Student: How does this starting design, an 80-residue minibinder, sit on a Streptomyces protein of the 2'-5' RNA ligase family?

Target: MRLRTELQAHDDGGDFKDQTFGWPELQAASGVDRPQSFSGKGAAPSAAAMRPCGVMADDNTGAFQVGQTGLIVRIPEAEPAVRRWRDRFDPSAEAGVPAHVTVLFPFLEESWMDPPLHSALADVMRSHQAFDLQFQRCGRLPDVLYLVPEPDTQLRQLTEAIAERWPEAPPYGGRFDEIVPHLTIAQGQEEAVLEEIEADLLGRLPFTARASSVELMVYDGTKWQERASFALGG

Starting binder: MPRLTRRERKLLESISMFLWLFGSNDPRFLRAEAEFFDRVAAGADLYEEIRRFLRDIAFEPDLARRLRRVLRQEGVDFDQ

Predicted complex (target, then binder):
Amino acid sequence: MRLRTELQAHDDGGDFKDQTFGWPELQAASGVDRPQSFSGKGAAPSAAAMRPCGVMADDNTGAFQVGQTGLIVRIPEAEPAVRRWRDRFDPSAEAGVPAHVTVLFPFLEESWMDPPLHSALADVMRSHQAFDLQFQRCGRLPDVLYLVPEPDTQLRQLTEAIAERWPEAPPYGGRFDEIVPHLTIAQGQEEAVLEEIEADLLGRLPFTARASSVELMVYDGTKWQERASFALGG
Amino acid sequence: MPRLTRRERKLLESISMFLWLFGSNDPRFLRAEAEFFDRVAAGADLYEEIRRFLRDIAFEPDLARRLRRVLRQEGVDFDQ
Repeated sequence: MRLRTELQAHDDGGDFKDQTFGWPELQAASGVDRPQSFSGKGAAPSAAAMRPCGVMADDNTGAFQVGQTGLIVRIPEAEPAVRRWRDRFDPSAEAGVPAHVTVLFPFLEESWMDPPLHSALADVMRSHQAFDLQFQRCGRLPDVLYLVPEPDTQLRQLTEAIAERWPEAPPYGGRFDEIVPHLTIAQGQEEAVLEEIEADLLGRLPFTARASSVELMVYDGTKWQERASFALGG
Repeated sequence: MPRLTRRERKLLESISMFLWLFGSNDPRFLRAEAEFFDRVAAGADLYEEIRRFLRDIAFEPDLARRLRRVLRQEGVDFDQ
């Protein structure tokens, strides 16, 4: 598990290509040579290295763990287009998360949340201006259908700023250096279902949204609850 | 260093992203995952290692089924 953090630390040598196994930013060098980065360094560190959605062998319910947190931008303008699909096909909706673009998940565990951390988050968010987004097309991640936020520049900048300030919570657990902001509609569905969703969306896109705050969400064991909202600059 | 085709790199990226998004934190699963990536990095045949990985995670039948679907969407069908 430690591989991801160290592998994302920097694309510092030569012409690194996106050919490394599961870690695209690890080696940008042309054509070769990945074992050097992995020499004897496979050990997993802490719970911060664990992936966000694990299925425990003896627990058929648990994708989320009590005290997990995430930072999101809520997109209420998306709800008319996506709510009914998310309710059926997105476990985060069932767990209480409204339509959103994730800024960073997992973020630091709830036990880190104190007034200094809250103030530091507020400071980071105020240093980034509020911005508009357009949603006009779908995109695909493995086993996921999502709406593409455009432009994605400010969303990526938010993720990067938070990750730089709290390297304990790297994006994607450090597995990838490319950030792909997305509004999830459905996961785990066959192509026919995804095509049905896309056809329905033709009559509901495009729409615009405004990102004016980032919300800290905390999982309480049953639902994700909004713990705090941090205004962007204005 | 073993070279992967652009197609193979995309396939491996899709597998890695799927495992990040949906992979199990069960120690047996994590071990299978680590071995998969280690062997591919060492130059083992990607398609044989995917086949081995699907067998190694068969105790998680829903995840194995979903991964097979991702692979089919990338144009590769693994029968088990």

Tutor: The structures and binding outcomes here are all computational estimates, and none has been measured. The binder's first helix lies across a site made mostly of loops, with Met17 against target Pro142, Tyr172 and Phe176, and Trp20 among target residues including Arg51, Pro106, Tyr172 and Arg175. From the second helix, Glu33 forms salt bridges with target Arg51 and Arg175. From the fourth, Arg66 and Arg69 pair with target Asp143, and Arg69 also reaches target Glu190.

Student: With that as the baseline, what does Leu12→Glu + Glu33→Lys + Ala41→Glu do?

Tutor: Predicted affinity decreases sharply. Positions 12 and 41 make no lasting contact before or after, but Lys33 loses both salt bridges and the binder docks differently. A positive charge facing two target arginines is the likely problem, though the mutations aren't tested separately.

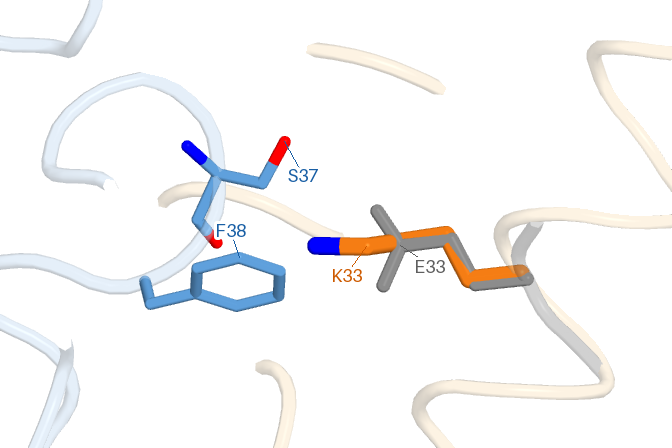
Glu33→Lys near target Ser37 and Phe38, with the old binder overlaid on the new pose, the old side chain gray, the new orange and target residues blue. Dashes in these pictures mark polar contacts in a single prediction; the text follows the consensus of the predictions, so the two can differ.

Student: What about Glu13→Ala + Leu30→Met?

Tutor: Predicted binding is improved, and this mutant becomes the baseline. In the first helix, Glu13 only grazes target Phe176, while Ala13 grazes Trp23 too. In the second, Met30 adds a light touch on target Met50 to leucine's on Arg51. The binder settles a little differently, but such faint contacts don't explain the gain.

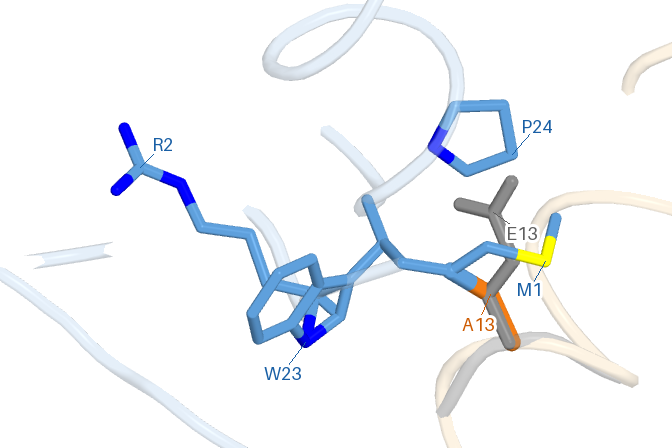
Glu13→Ala in an overlay with target Met1, Arg2, Trp23 and Pro24.

Student: And Lys10→Gln + Asn25→Asp?

Tutor: It ranks worse. Gln10 gains a contact with target Lys17, but the loop gives up more: Asn25 rests on target Met50 and hydrogen-bonds to the Arg51 backbone, whereas Asp25 merely brushes Lys41 and Arg51. Aspartate lacks asparagine's side-chain hydrogen-bond donor, which may matter in this pose.

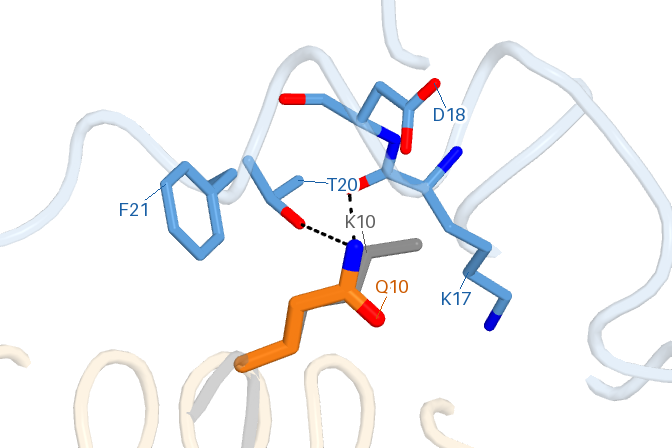
Lys10→Gln in an overlay with target Lys17, Asp18, Thr20 and Phe21.

Student: How does Arg6→Val + Met17→Leu + Trp20→Phe fare?

Tutor: The modelled interaction gets much weaker. Leu17 loses methionine's contacts with target Trp23, Leu141 and Tyr172. Phe20 gains target Phe176 but loses Arg51, Pro106 and Gly173, and Val6 drops a marginal contact with target Glu25. The shorter leucine and smaller ring probably fill this surface less well.

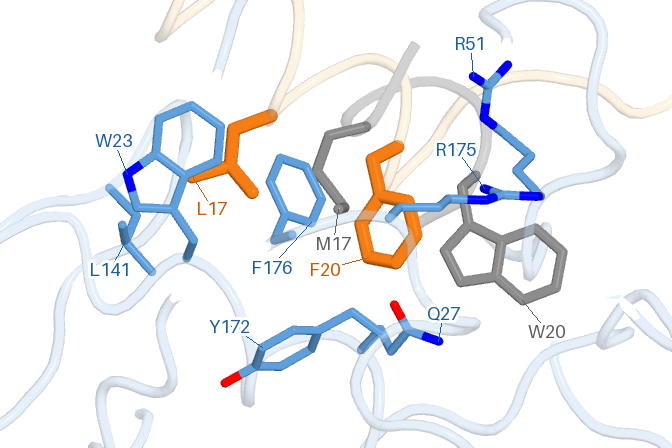
Trp20→Phe and Met17→Leu with target Trp23, Arg51, Leu141, Tyr172, Arg175 and Phe176.

Student: What happens in the binder's loops with Gly23→Tyr + Glu60→Pro?

Tutor: Predicted affinity is far lower. Gly23's backbone hydrogen bond to target Arg51 disappears, as do that arginine's contacts with binder Leu19 and Trp20, despite a new bridge from binder Arg72 to target Glu190. Position 60 stays off the interface. Glycine permits backbone angles that tyrosine disfavors, and proline restricts them further, so either mutation could distort its loop.

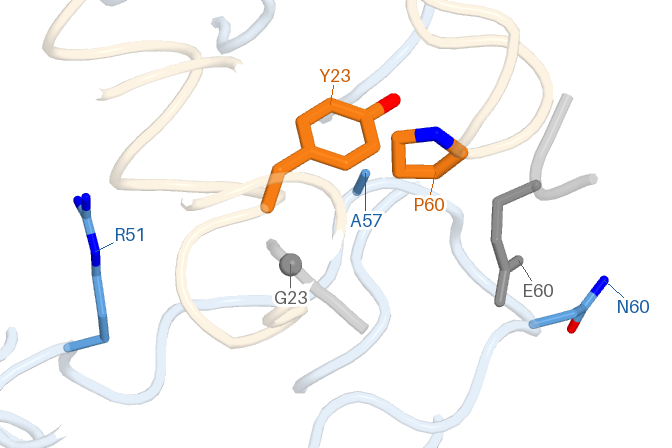
Gly23→Tyr and Glu60→Pro with target Arg51, Ala57 and Asn60.

Student: Take Ala13→Tyr + Leu19→Asp + Ser24→Ile.

Tutor: Predicted binding is greatly reduced, and there is no reliable placement from which to read new contacts. In the baseline, Ala13 lies near target Trp23 and Phe176, Leu19's backbone bonds to target Arg51, and Ser24 skims that arginine. Crowding by tyrosine or a charge replacing a hydrophobic helix residue could be responsible.

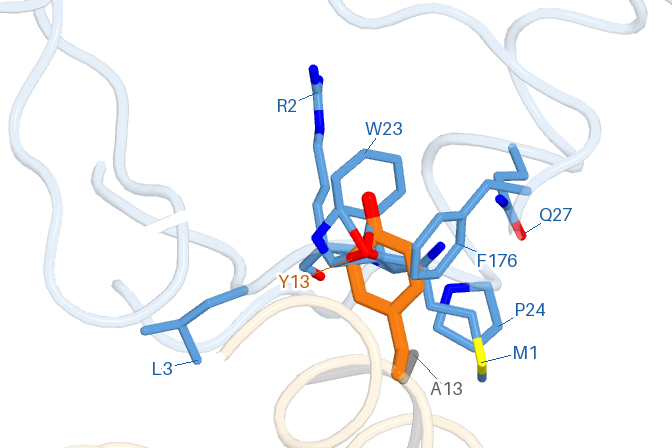
Ala13→Tyr overlaid on the baseline pose, with target Met1, Leu3, Trp23 and Phe176.

Student: What about just Met17→Leu + Ser24→Ile?

Tutor: This ranks far worse, with no dependable docking. Met17 normally spans target Trp23, Leu141, Pro142, Tyr172 and Phe176, which branched leucine may struggle to match. Ile24 also appears in the previous mutant, however, so it remains a suspect.

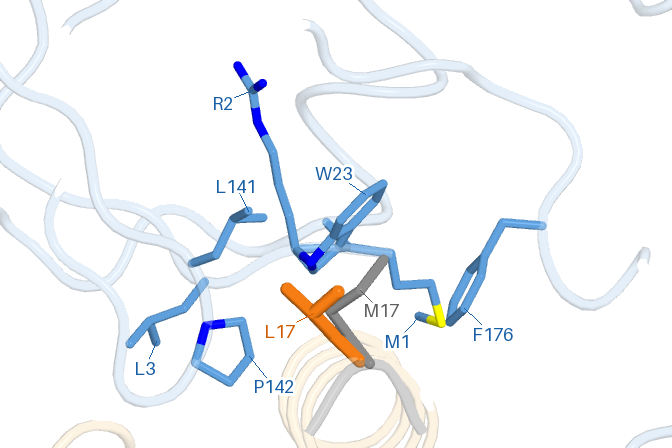
Met17→Leu overlaid on the baseline pose, with target Trp23, Leu141, Pro142 and Phe176.

Student: And Phe22→Leu + Ser24→Gln + Glu60→Asn?

Tutor: Predicted affinity increases, so all three carry forward into the baseline. Phe22 lies against target Asp143, Val144 and Gln187, while Leu22 only skims Gln187. As the binder shifts, its Leu21 nestles against target Leu141 and Val144 and makes a backbone hydrogen bond to Gln187. Binder Trp20 lets go of target Arg51 and Pro52, and Asn25 of target Met50. Gln24 adds a faint touch on target Thr61, and Asn60 stays clear. Removing the ring may make room for Leu21, but no mutant isolates that.

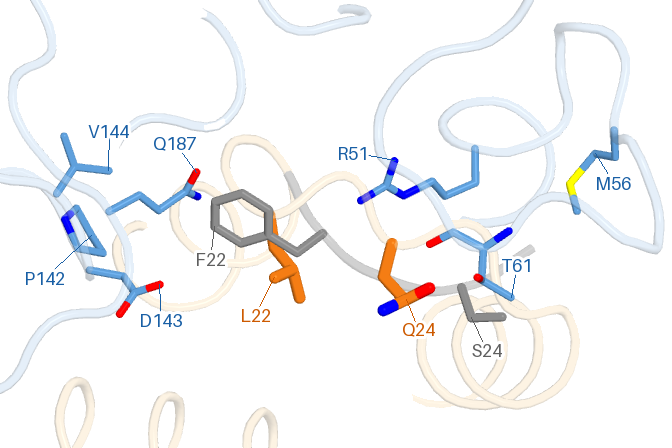
Phe22→Leu and Ser24→Gln with target Arg51, Thr61, Asp143, Val144 and Gln187.

Student: Where does Met17→Pro + Arg66→Tyr lead?

Tutor: To much lower predicted affinity and an uncertain placement. Proline removes Met17's reach into the target's aromatic patch and tends to break helices. Tyrosine, being neutral, can't replace Arg66's salt bridge to target Asp143. Either could account for the loss.

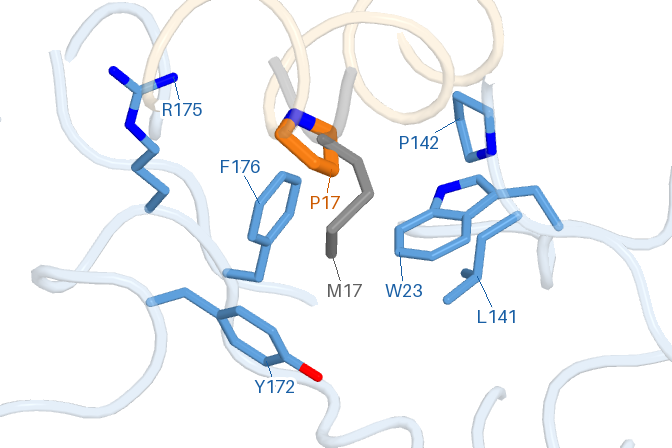
Met17→Pro overlaid on the baseline pose, with target Trp23, Pro142, Tyr172 and Phe176.

Student: How about Ala34→Met + Arg66→Lys?

Tutor: The modelled interaction is far weaker, and no convincing complex emerges. Ala34 sits against target Ala47, where methionine may not fit. Lysine keeps the charge but lacks arginine's flat guanidinium group, which may help Arg66 lie along target Asp143 and Gly188.

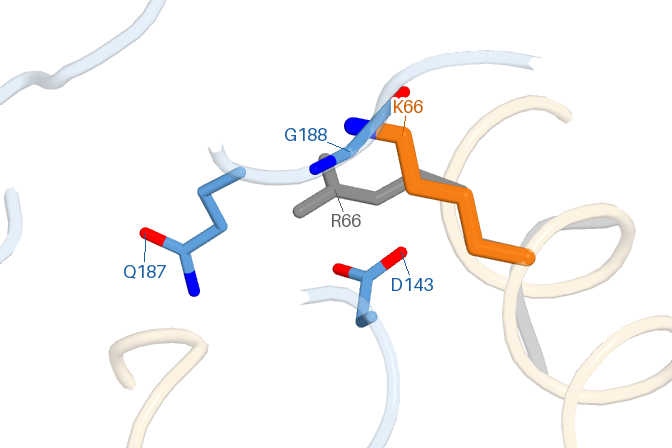
Arg66→Lys overlaid on the baseline pose, with target Asp143, Gln187 and Gly188.

Student: What does Ser14→Val + Trp20→Phe + Asn25→Gly give?

Tutor: A large decrease in predicted affinity, without a trustworthy pose. Ser14 only brushes target Trp23 and Pro142, and glycine has no side chain to bond with the target's Gly62 backbone as Asn25 does. Trp20 covers target Pro106, Tyr172, Gly173 and Arg175, and since both Phe20 mutants fare poorly, its larger ring probably matters.

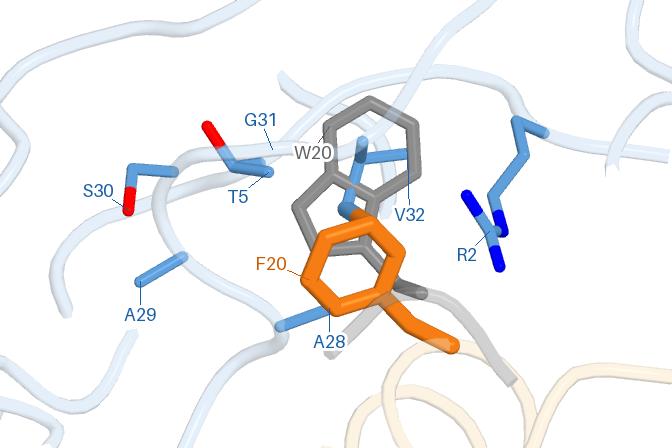
Trp20→Phe with target Arg2, Thr5 and the stretch from Ala28 to Val32.

Student: And Met17→Val + Trp20→Glu?

Tutor: It ranks much worse, and its placement is unresolved. Both residues border target Tyr172 in the baseline. Valine is short and favors helices less than methionine, while glutamate puts a charge where a broad ring lay, so this probably strips out the main hydrophobic contact.

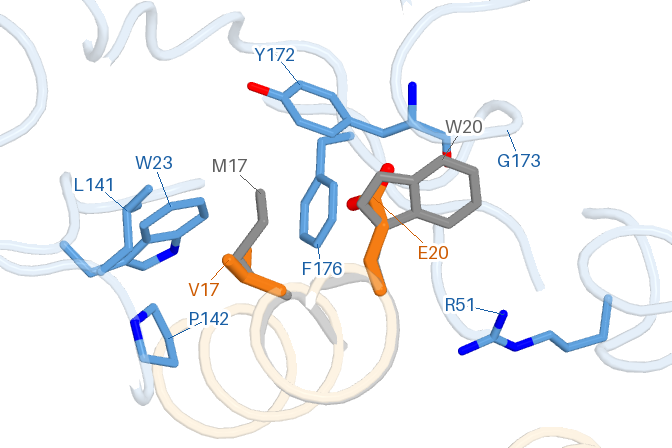
Trp20→Glu and Met17→Val overlaid on the baseline pose, with target Trp23, Pro142, Tyr172 and Phe176.

Student: What comes of Glu33→Gly + Glu74→Lys?

Tutor: Predicted binding is severely reduced, leaving no credible docking. Glu74, in the fourth helix, has no regular target partner, whereas Glu33 bridges target Arg51 and Arg175. Glycine removes that charge and may loosen the helix. Together with the Lys33 mutant, this suggests the acid is important.

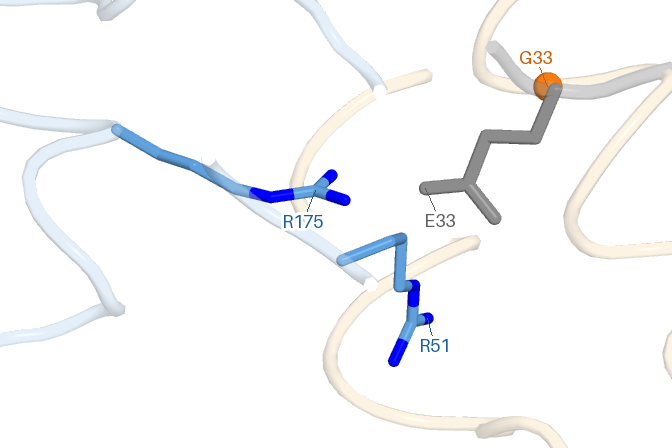
Glu33→Gly overlaid on the baseline pose, with target Arg51 and Arg175.

Student: How does Phe37→Leu + Glu74→Tyr compare?

Tutor: Predicted binding is essentially unchanged, and the baseline stays. Phe37's contact with target Ala47 gives way to a light one between Leu37 and target Arg175, and Tyr74 grazes target Lys17. Binder Ser16 gains target Trp23 as Met30 loses target Arg51, so these small exchanges may cancel.

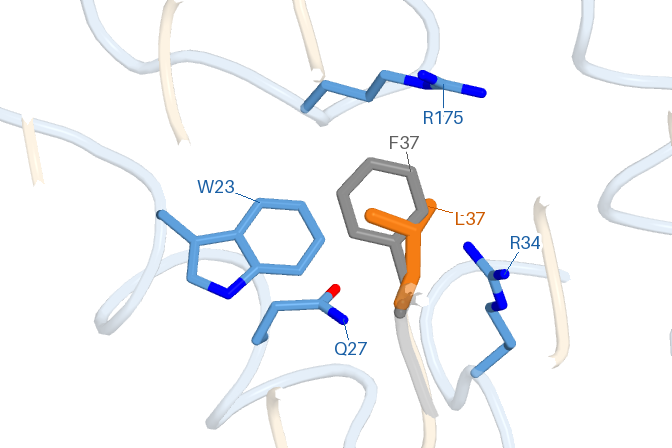
Phe37→Leu in an overlay with target Trp23, Gln27, Arg34 and Arg175.

Student: What about Leu21→Phe + Arg69→Met?

Tutor: Predicted affinity is much lower. Phe21 keeps leucine's contacts with target Leu141, Val144 and Gln187 and adds His182, but the binder adopts another orientation. Met69 still touches target Glu190, yet loses arginine's salt bridges to it and Asp143. The missing charge is a plausible cause, though the bulkier ring may contribute.

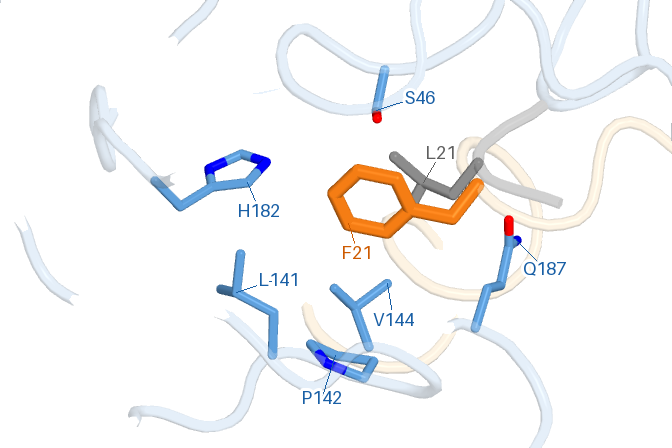
Leu21→Phe with target Leu141, Val144, His182 and Gln187.

Student: And Leu22→Asn + Met30→Phe?

Tutor: The modelled interaction gets weaker, even though Asn22 gains hydrogen bonds to target Asp143 and Gln187. Phe30 leans on target Met50 instead of methionine's partners, Arg51 and Met56. Binder Glu33 loses its bridge to target Arg51, and Leu21 leaves target Leu141. Those losses apparently outweigh the new bonds and some added contacts along the first helix.

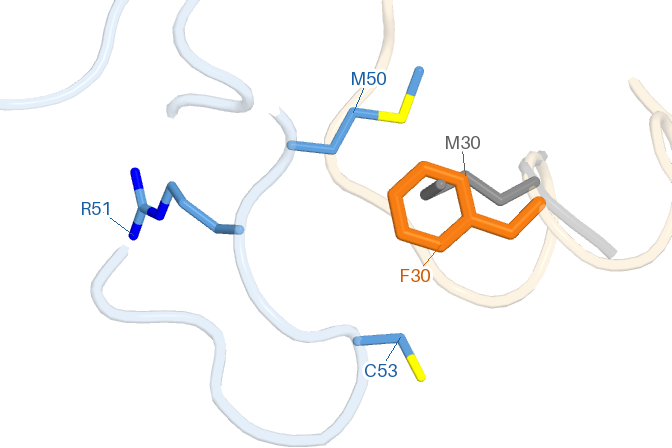
Met30→Phe in an overlay with target Met50, Arg51 and Cys53.

Student: What does Asn25→Gln + Glu74→Val do?

Tutor: It ranks about level with the baseline and isn't adopted. In a different pose, Gln25 trades asparagine's bond to the target's Gly62 backbone for one to Gln187 and a contact with Pro91. Val74 stays off the interface. An amide at position 25 seems able to find alternative partners.

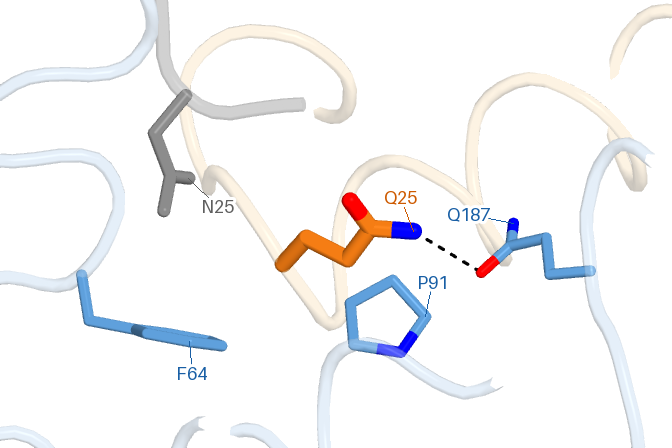
Asn25→Gln in an overlay with target Phe64, Pro91 and Gln187.

Student: Which design comes out best overall?

Tutor: The one carrying Glu13→Ala + Phe22→Leu + Ser24→Gln + Leu30→Met + Glu60→Asn. It ranks better than the start, and its interface is predicted with confidence.

Final binder: MPRLTRRERKLLASISMFLWLLGQNDPRFMRAEAEFFDRVAAGADLYEEIRRFLRDIAFNPDLARRLRRVLRQEGVDFDQ

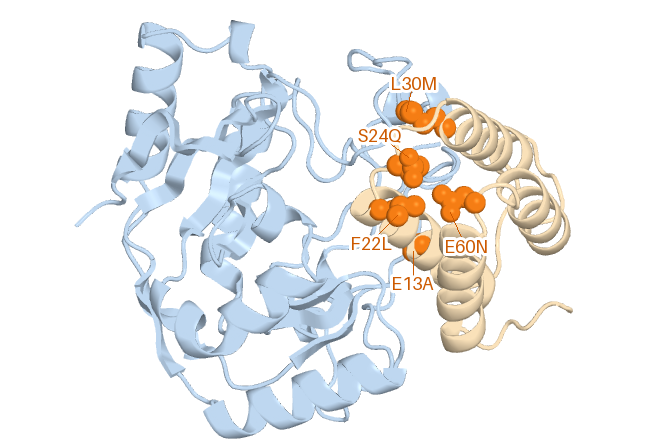
The whole final complex, with the target pale blue, the binder pale orange and side chains that differ from the start as orange spheres.

Student: So what does this target want from a binder?

Tutor: The predictions favor a hydrophobic first helix flanked by matching charges, though every mutant combines mutations, so each position's role is inferred. The center takes a long, flexible Met17 against target Trp23, Pro142, Tyr172 and Phe176, a broad Trp20 by target Pro106 and Arg175, and an aliphatic Leu21 on target Leu141 and Val144. On one flank, acidic Glu33 meets target Arg51 and Arg175, with Met30 and a small Ala34 alongside. On the other, arginines at binder positions 65, 66 and 69 meet the acidic patch of target Asp143 and Glu190.

The predictions also favor leucine at binder position 22, glycine at 23 and an amide at 25, while 37 and 74 allow some variation. They argue against shortening the side chains at 17 and 20, removing the flanking charges, or adding bulk and hydrogen bonds at the expense of the existing packing and salt bridges.